# Varying a minibinder against a DeoR family regulator

The target is a DeoR family transcriptional regulator from Enterobacterales.

Target sequence: MACMATVKTPCGRARATGQGERLIRLTMALFYGQTLSVRYITRRFDVSPRTARRDLTHLAFVLEPAGPHRWRLSPSLKP

Starting minibinder: QKPFSRRERRKKRRASKYVPILHEKVGVSEEAASDMFDSVIRIARLSKNAARAWAQFFLRILRYVGLPKKHLKKAREIFAILTA

This is the structural model for those sequences.
Amino acid sequence: MACMATVKTPCGRARATGQGERLIRLTMALFYGQTLSVRYITRRFDVSPRTARRDLTHLAFVLEPAGPHRWRLSPSLKP
Amino acid sequence: QKPFSRRERRKKRRASKYVPILHEKVGVSEEAASDMFDSVIRIARLSKNAARAWAQFFLRILRYVGLPKKHLKKAREIFAILTA
């Protein structure tokens, strides 16, 4: 039987950043040249990998690949 | 970052009136909403076309996270002012 003890650290429950704010902040980071990844988002915003993948899905329309599991702002949207 | 000019401060004051509405309707912190508008003003210093593209980014995100159409229309008007 698989153990599903996915206990999160206590700090994971005290999240302050909602989806809208997180997406706005990620969009601004992309503009300044930051590449995104699940790891980057989870570390910066203290969110689960599932939430980070959801964020990347929401932003996919402005992203292009920047390597394995990494994404950058599409060149057509750069100034 | 350079301080805002007199014209830019007027634009910021107009956008700032909308910040509480964004907080109420989609839960974005007032600081993040204010920073969003500030970023568009600053990008417009470099390129109006880039600032307009940036504004479309933000409008798409606001729509995606549930900002109602009537409020999206107002946000579009604010971004037009910021990128004028």

Every structure and outcome here is a computed prediction, not a measurement.

## 1. V28E+Y64F

Q: The binder's loop residue Val28 rests against target Gly20, Glu21 and Ile24, while its helix 3 residue Tyr64 grazes target His58. What does V28E+Y64F do?

A: Computed binding goes down, and no reliable pose emerges. A negative charge beside target Glu21 is a plausible cause, though this pair cannot separate the mutations.

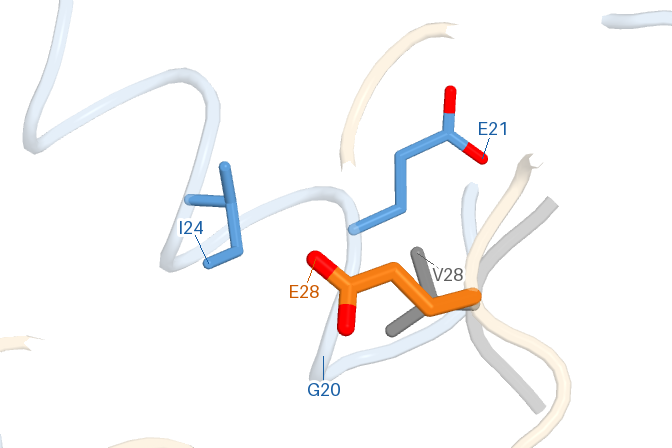
V28E, with the old side chain gray, the new one orange, and target Gly20, Glu21 and Ile24 blue. In every panel, a dashed line is a polar contact in that particular model; the text follows the consensus of the predictions, so the two can differ.

## 2. F58P

Q: Phe58, in binder helix 3, lies against target Thr27 and Met28. How does F58P fare?

A: The modelled interface deteriorates, leaving the binder's placement uncertain. Proline lacks the backbone NH that a helix uses for hydrogen bonding, so it probably distorts helix 3.

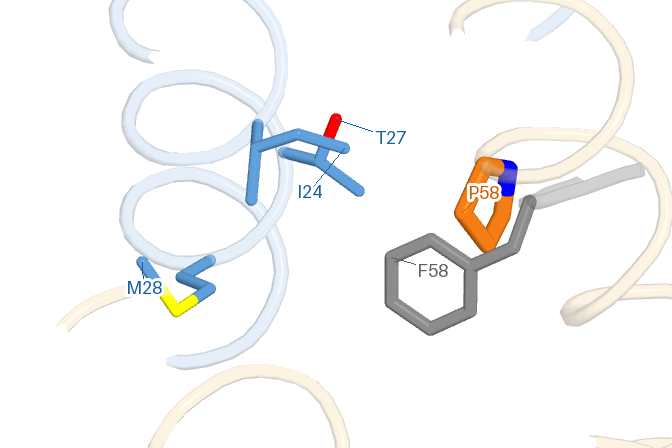
F58P beside target Ile24, Thr27 and Met28.

## 3. S29W+W54M

Q: The binder's loop residue Ser29 hydrogen-bonds to target Glu21, and its helix 3 residue Trp54 meets target Thr27 and Phe31. What follows from S29W+W54M?

A: Computed binding drops, with no dependable pose to inspect. Tryptophan may crowd the loop, but either mutation could be responsible.

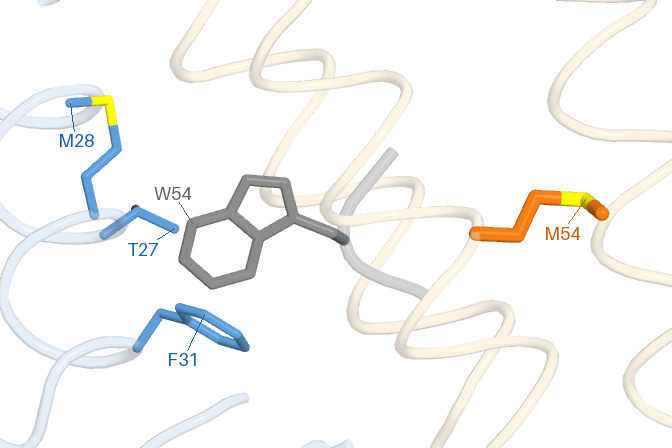
W54M overlaid on the parent's pose, with target Thr27, Met28 and Phe31.

## 4. S29T

Q: What if binder Ser29, the hydrogen-bond partner of target Glu21, gains a methyl group through S29T?

A: Computed binding holds steady. Thr29 keeps the bond and also nestles against Glu21, while binder Ser39 picks up target Met28. A small hydroxyl side chain seems to suit this spot either way.

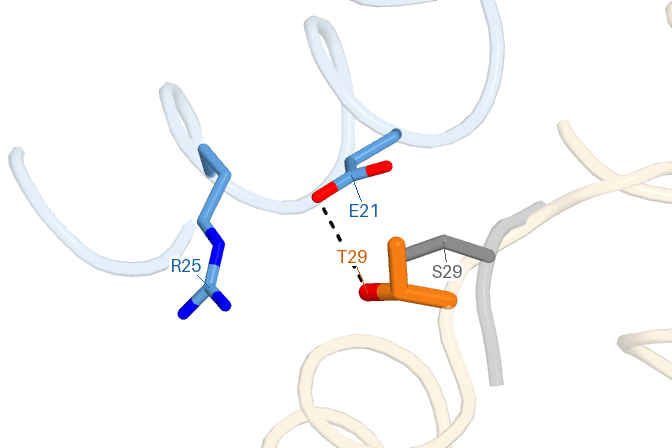
S29T near target Glu21 and Arg25.

## 5. A50L+R60V

Q: In binder helix 3, Ala50 touches target Pro79 and Arg60 leans on target Phe61. What comes of A50L+R60V?

A: The modelled interface is about as good as before. Leu50 reaches target Leu77 as well as Pro79, while the shorter Val60 only skims Phe61. Gain and loss may cancel, or neither may matter much.

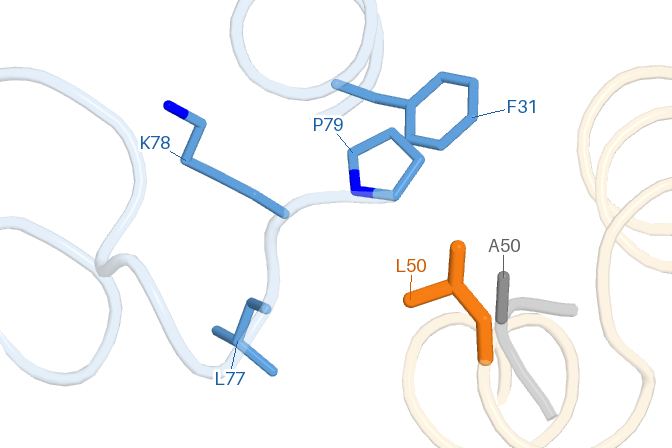
A50L among target Phe31, Leu77, Lys78 and Pro79.

## 6. F58L+L62F

Q: Binder Phe58 contacts target Thr27 and Met28, and Leu62, a helical turn along, brushes target Ile24. What happens when F58L+L62F swaps their side chains?

A: Computed binding hardly moves. Leu58 keeps only a faint contact with Thr27, and Phe62 still just brushes Ile24. Binder Ser39 gains contact with target Met28, perhaps offsetting the lost packing.

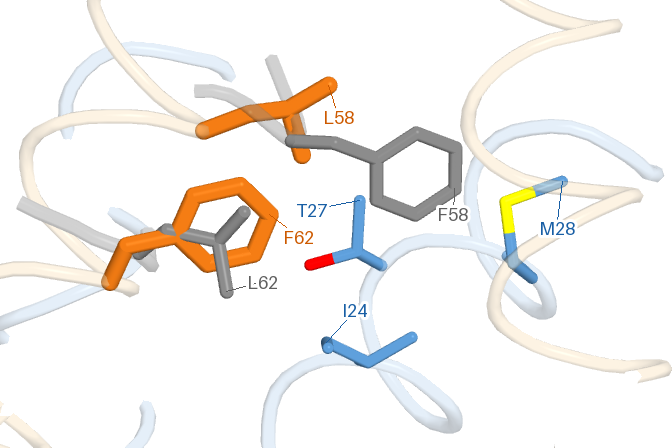
F58L+L62F with target Ile24, Thr27 and Met28.

## 7. V28E

Q: The parent sequence is still the starting design, with Val28 against target Gly20, Glu21 and Ile24. What does V28E do alone?

A: Computed binding falls, and the complex cannot be modelled with confidence. This mutation is therefore harmful without Y64F, probably because glutamate repels Glu21 and makes a poor neighbor for nonpolar Ile24.

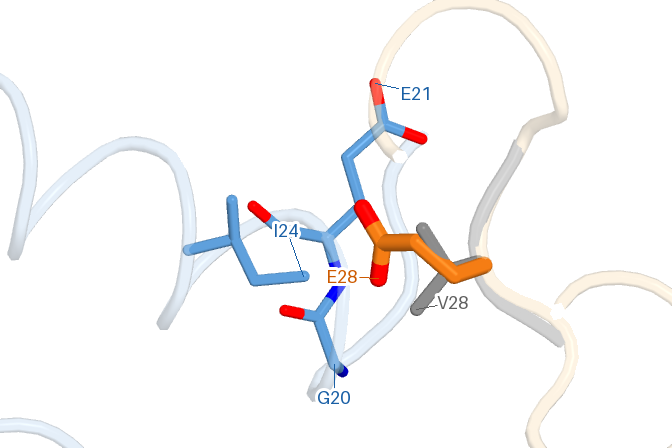
V28E overlaid on the parent's pose, with target Gly20, Glu21 and Ile24.

## 8. W54M+F58Y

Q: On binder helix 3, Trp54 meets target Thr27 and Phe31, and Phe58 meets target Thr27 and Met28. How does W54M+F58Y fare?

A: The modelled interface improves greatly, and this candidate becomes the parent sequence. Met54 settles against target Met28 and Phe31, and Tyr58 against target Ile24 and Thr27. In binder helix 2, Asp35, Ser39 and Ile43 gain packing with target Arg25, Met28 and Tyr32, respectively, while binder Val65 leaves target Gly20.

Trading a bulky ring for flexible methionine may let both helices sit more snugly. However, neither mutation is tested alone, and W54M also appears in the unfavorable candidate 3, so the credit belongs to the pair.

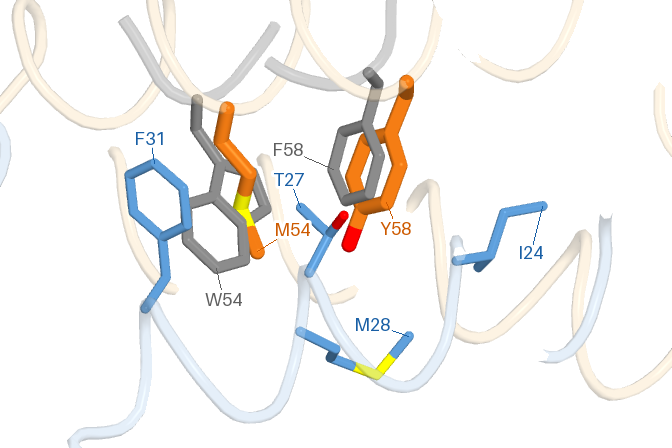
W54M+F58Y with target Ile24, Thr27, Met28 and Phe31.

## 9. A32L

Q: Ala32, in binder helix 2, touches target Glu21. What does the larger side chain of A32L bring?

A: Computed binding stays level. Leu32 spans target Glu21, Ile24 and Arg25, but hydrogen bonds from binder Ser29 to target Glu21 and from binder Tyr64 to target His58 disappear. Extra packing may simply replace polar contacts.

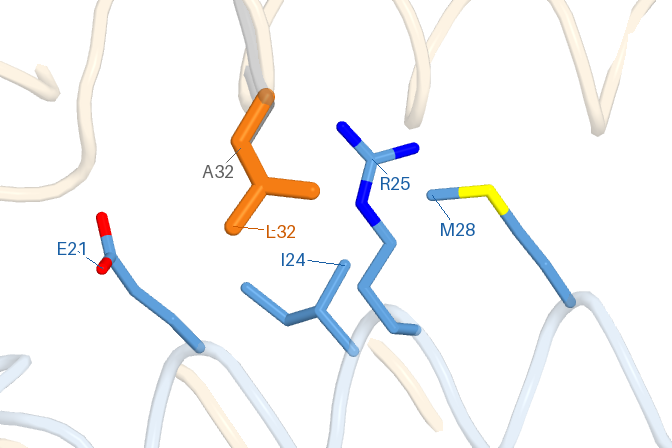
A32L, with the old binder overlaid on the new pose, near target Glu21, Ile24, Arg25 and Met28.

## 10. A50K

Q: Binder Ala50 sits against target Pro79. What if A50K puts a long, charged side chain there?

A: There is little change in computed binding. Lys50 lies against target Phe31, while binder Ile43, Leu46 and Ser47 all let go of Pro79. That end of the target seems to contribute little.

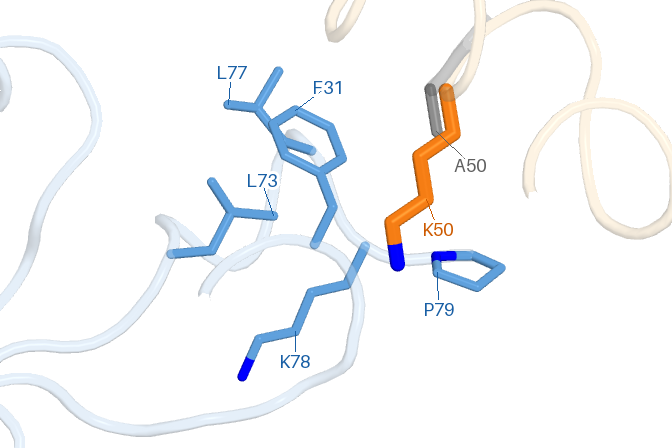
A50K near target Phe31, Leu77 and Pro79.

## 11. D35W+I61M

Q: In binder helix 2, Asp35 forms a salt bridge with target Arg25 and touches Met28. In helix 3, Ile61 fits against target Gly20, Leu23 and Ile24. What does D35W+I61M do?

A: The modelled interface deteriorates. Trp35 lies against target Thr27, Met28 and Phe31, Met61 loses Gly20, and binder Glu31 takes over the salt bridge. Binder Met36 and Ser39 part from target Ile24 and Met28, suggesting that helix 2 is displaced, though either mutation could carry the cost.

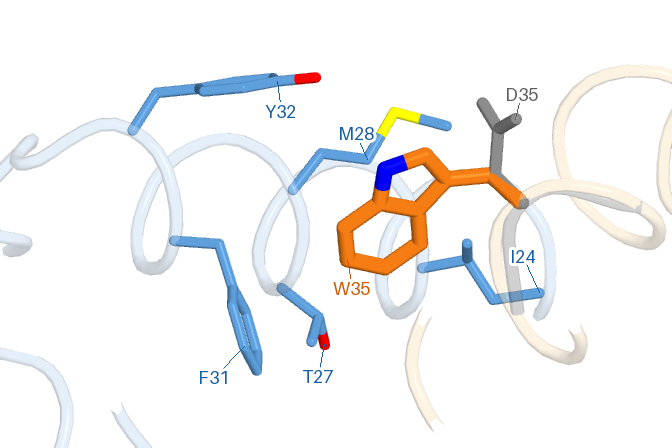
D35W, with the old binder overlaid on the new pose, near target Thr27, Met28 and Phe31.

## 12. R42L

Q: Arg42, in binder helix 2, only just reaches target Tyr32. What is the effect of removing its charge with R42L?

A: Computed binding is essentially unchanged. Leu42 makes equally slight contact, so the position is probably too peripheral to matter much.

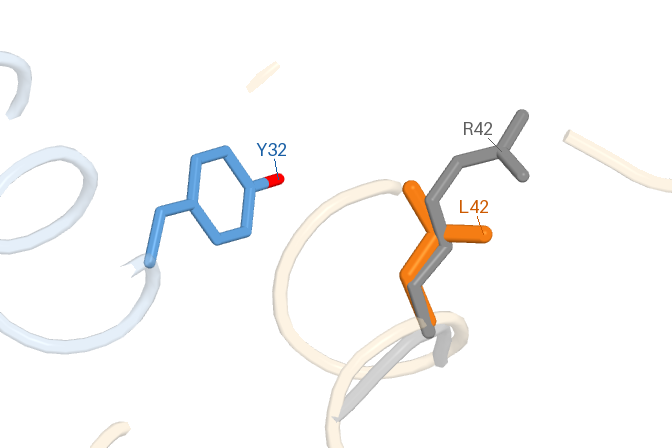
R42L beside target Tyr32.

## 13. F57I

Q: Phe57, in binder helix 3, contacts target Thr27, Phe31, Phe61, Val62 and Leu77. What follows from F57I?

A: Computed binding goes up, making this candidate the parent sequence. Ile57 keeps all those partners except Leu77. The contacts alone do not explain the gain, but a smaller, branched side chain may fit this largely hydrophobic patch with less strain.

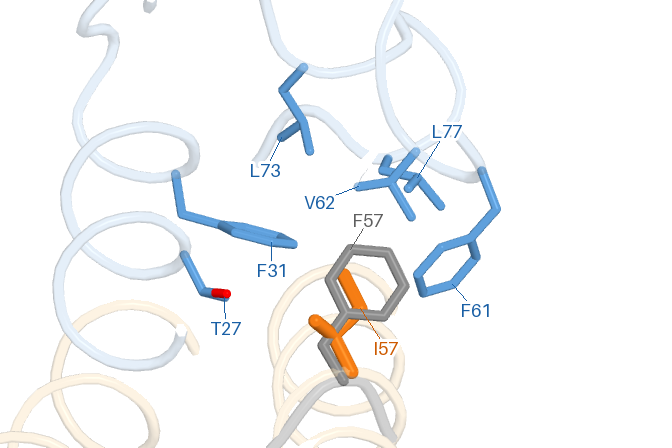
F57I among target Thr27, Phe31, Phe61, Val62 and Leu77.

## 14. S47V+I61M

Q: The binder's loop residue Ser47 touches target Pro79, and its Ile61 rests on target Gly20, Leu23 and Ile24. How does S47V+I61M fare?

A: The modelled interface deteriorates sharply. Val47 still touches Pro79, but Met61 trades Gly20 and Ile24 for target Leu59 and Phe61. Binder Ile43 loses target Phe31, and binder Tyr64 loses its hydrogen bond to target Gln19. Shared with candidate 11, I61M is the likelier cause, although it is never tested alone.

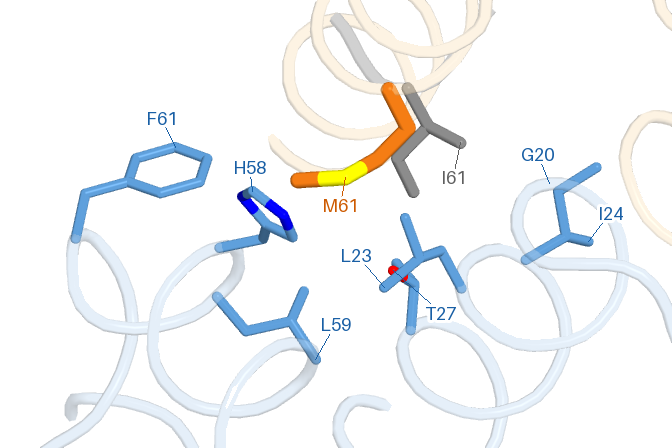
I61M with target Gly20, Leu23, Ile24, Leu59 and Phe61.

## 15. M54R

Q: Binder Met54 lies against target Met28 and Phe31. What happens with M54R?

A: Computed binding goes down. Arg54 keeps Phe31 but loses Met28. Despite some new contacts elsewhere, binder Asp35, Ser39 and Ile43 lose packing with target Arg25, Met28 and Phe31, respectively. A charged group probably sits poorly on this nonpolar surface.

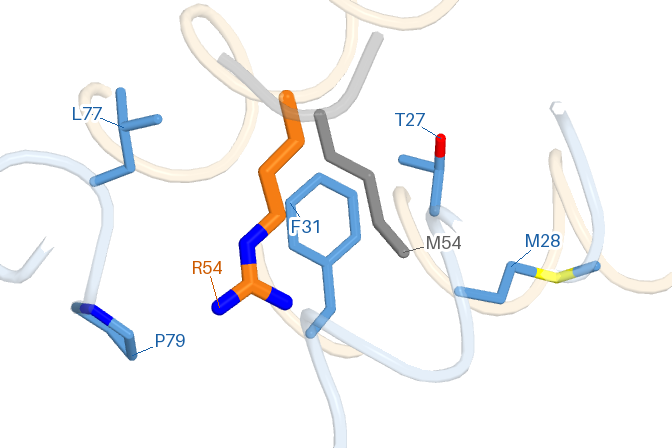
M54R near target Thr27, Met28 and Phe31.

## 16. E31L+M36Y

Q: In binder helix 2, Glu31 grazes target Arg25 and Met36 presses on target Ile24. What comes of E31L+M36Y?

A: The modelled interface deteriorates. Both new residues keep the same contacts, so these offer no explanation. Tyrosine may be too bulky, or the lost negative charge near Arg25 may matter.

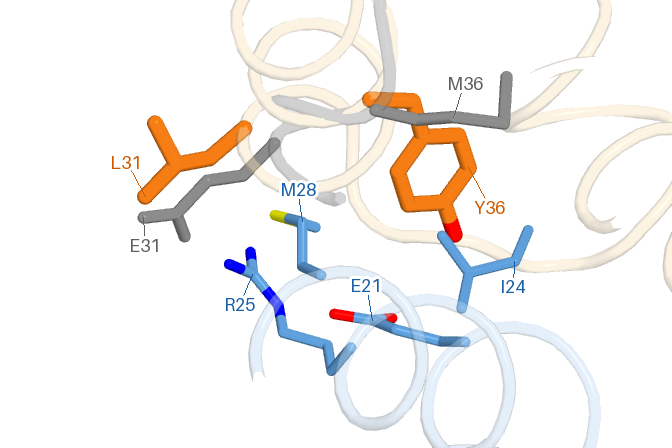
E31L+M36Y with target Glu21, Ile24, Arg25 and Met28.

## What this target wants

The best design is candidate 13, which carries W54M+F57I+F58Y and has far better computed binding than the start.

Final sequence: QKPFSRRERRKKRRASKYVPILHEKVGVSEEAASDMFDSVIRIARLSKNAARAMAQIYLRILRYVGLPKKHLKKAREIFAILTA

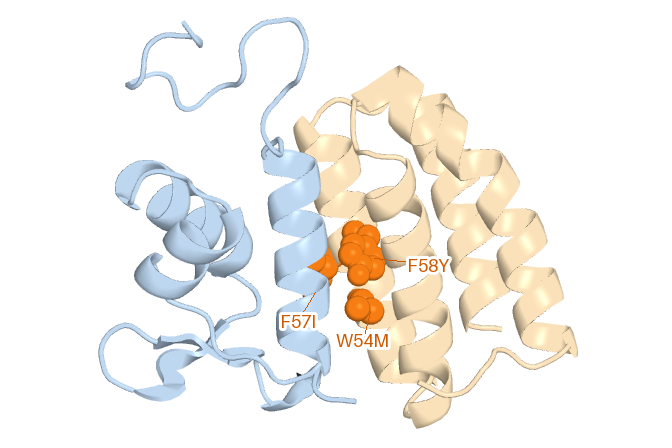
The final complex, with the target pale blue, the binder pale orange, and side chains that differ from the start as orange spheres.

The predictions favor a largely hydrophobic face on binder helix 3, where fit seems to count for more than size. Met54 and Tyr58 together cover target Ile24, Thr27, Met28 and Phe31. Binder Ile57 reaches target Phe61 and Val62, and binder Ile61 sits against target Gly20, Leu23 and Ile24.

Around this core, the favored design keeps polar links: a small hydroxyl side chain at binder position 29 for target Glu21, Asp35 for target Arg25, and Tyr64 for target Gln19 and His58. Binder positions 32, 42 and 50 tolerate the substitutions tried without benefiting.

The predictions disfavor glutamate at binder position 28, arginine at 54 and proline at 58. Less certainly, because the evidence comes from paired mutations, they also argue against methionine at 61 and large aromatic rings at 29, 35 and 36.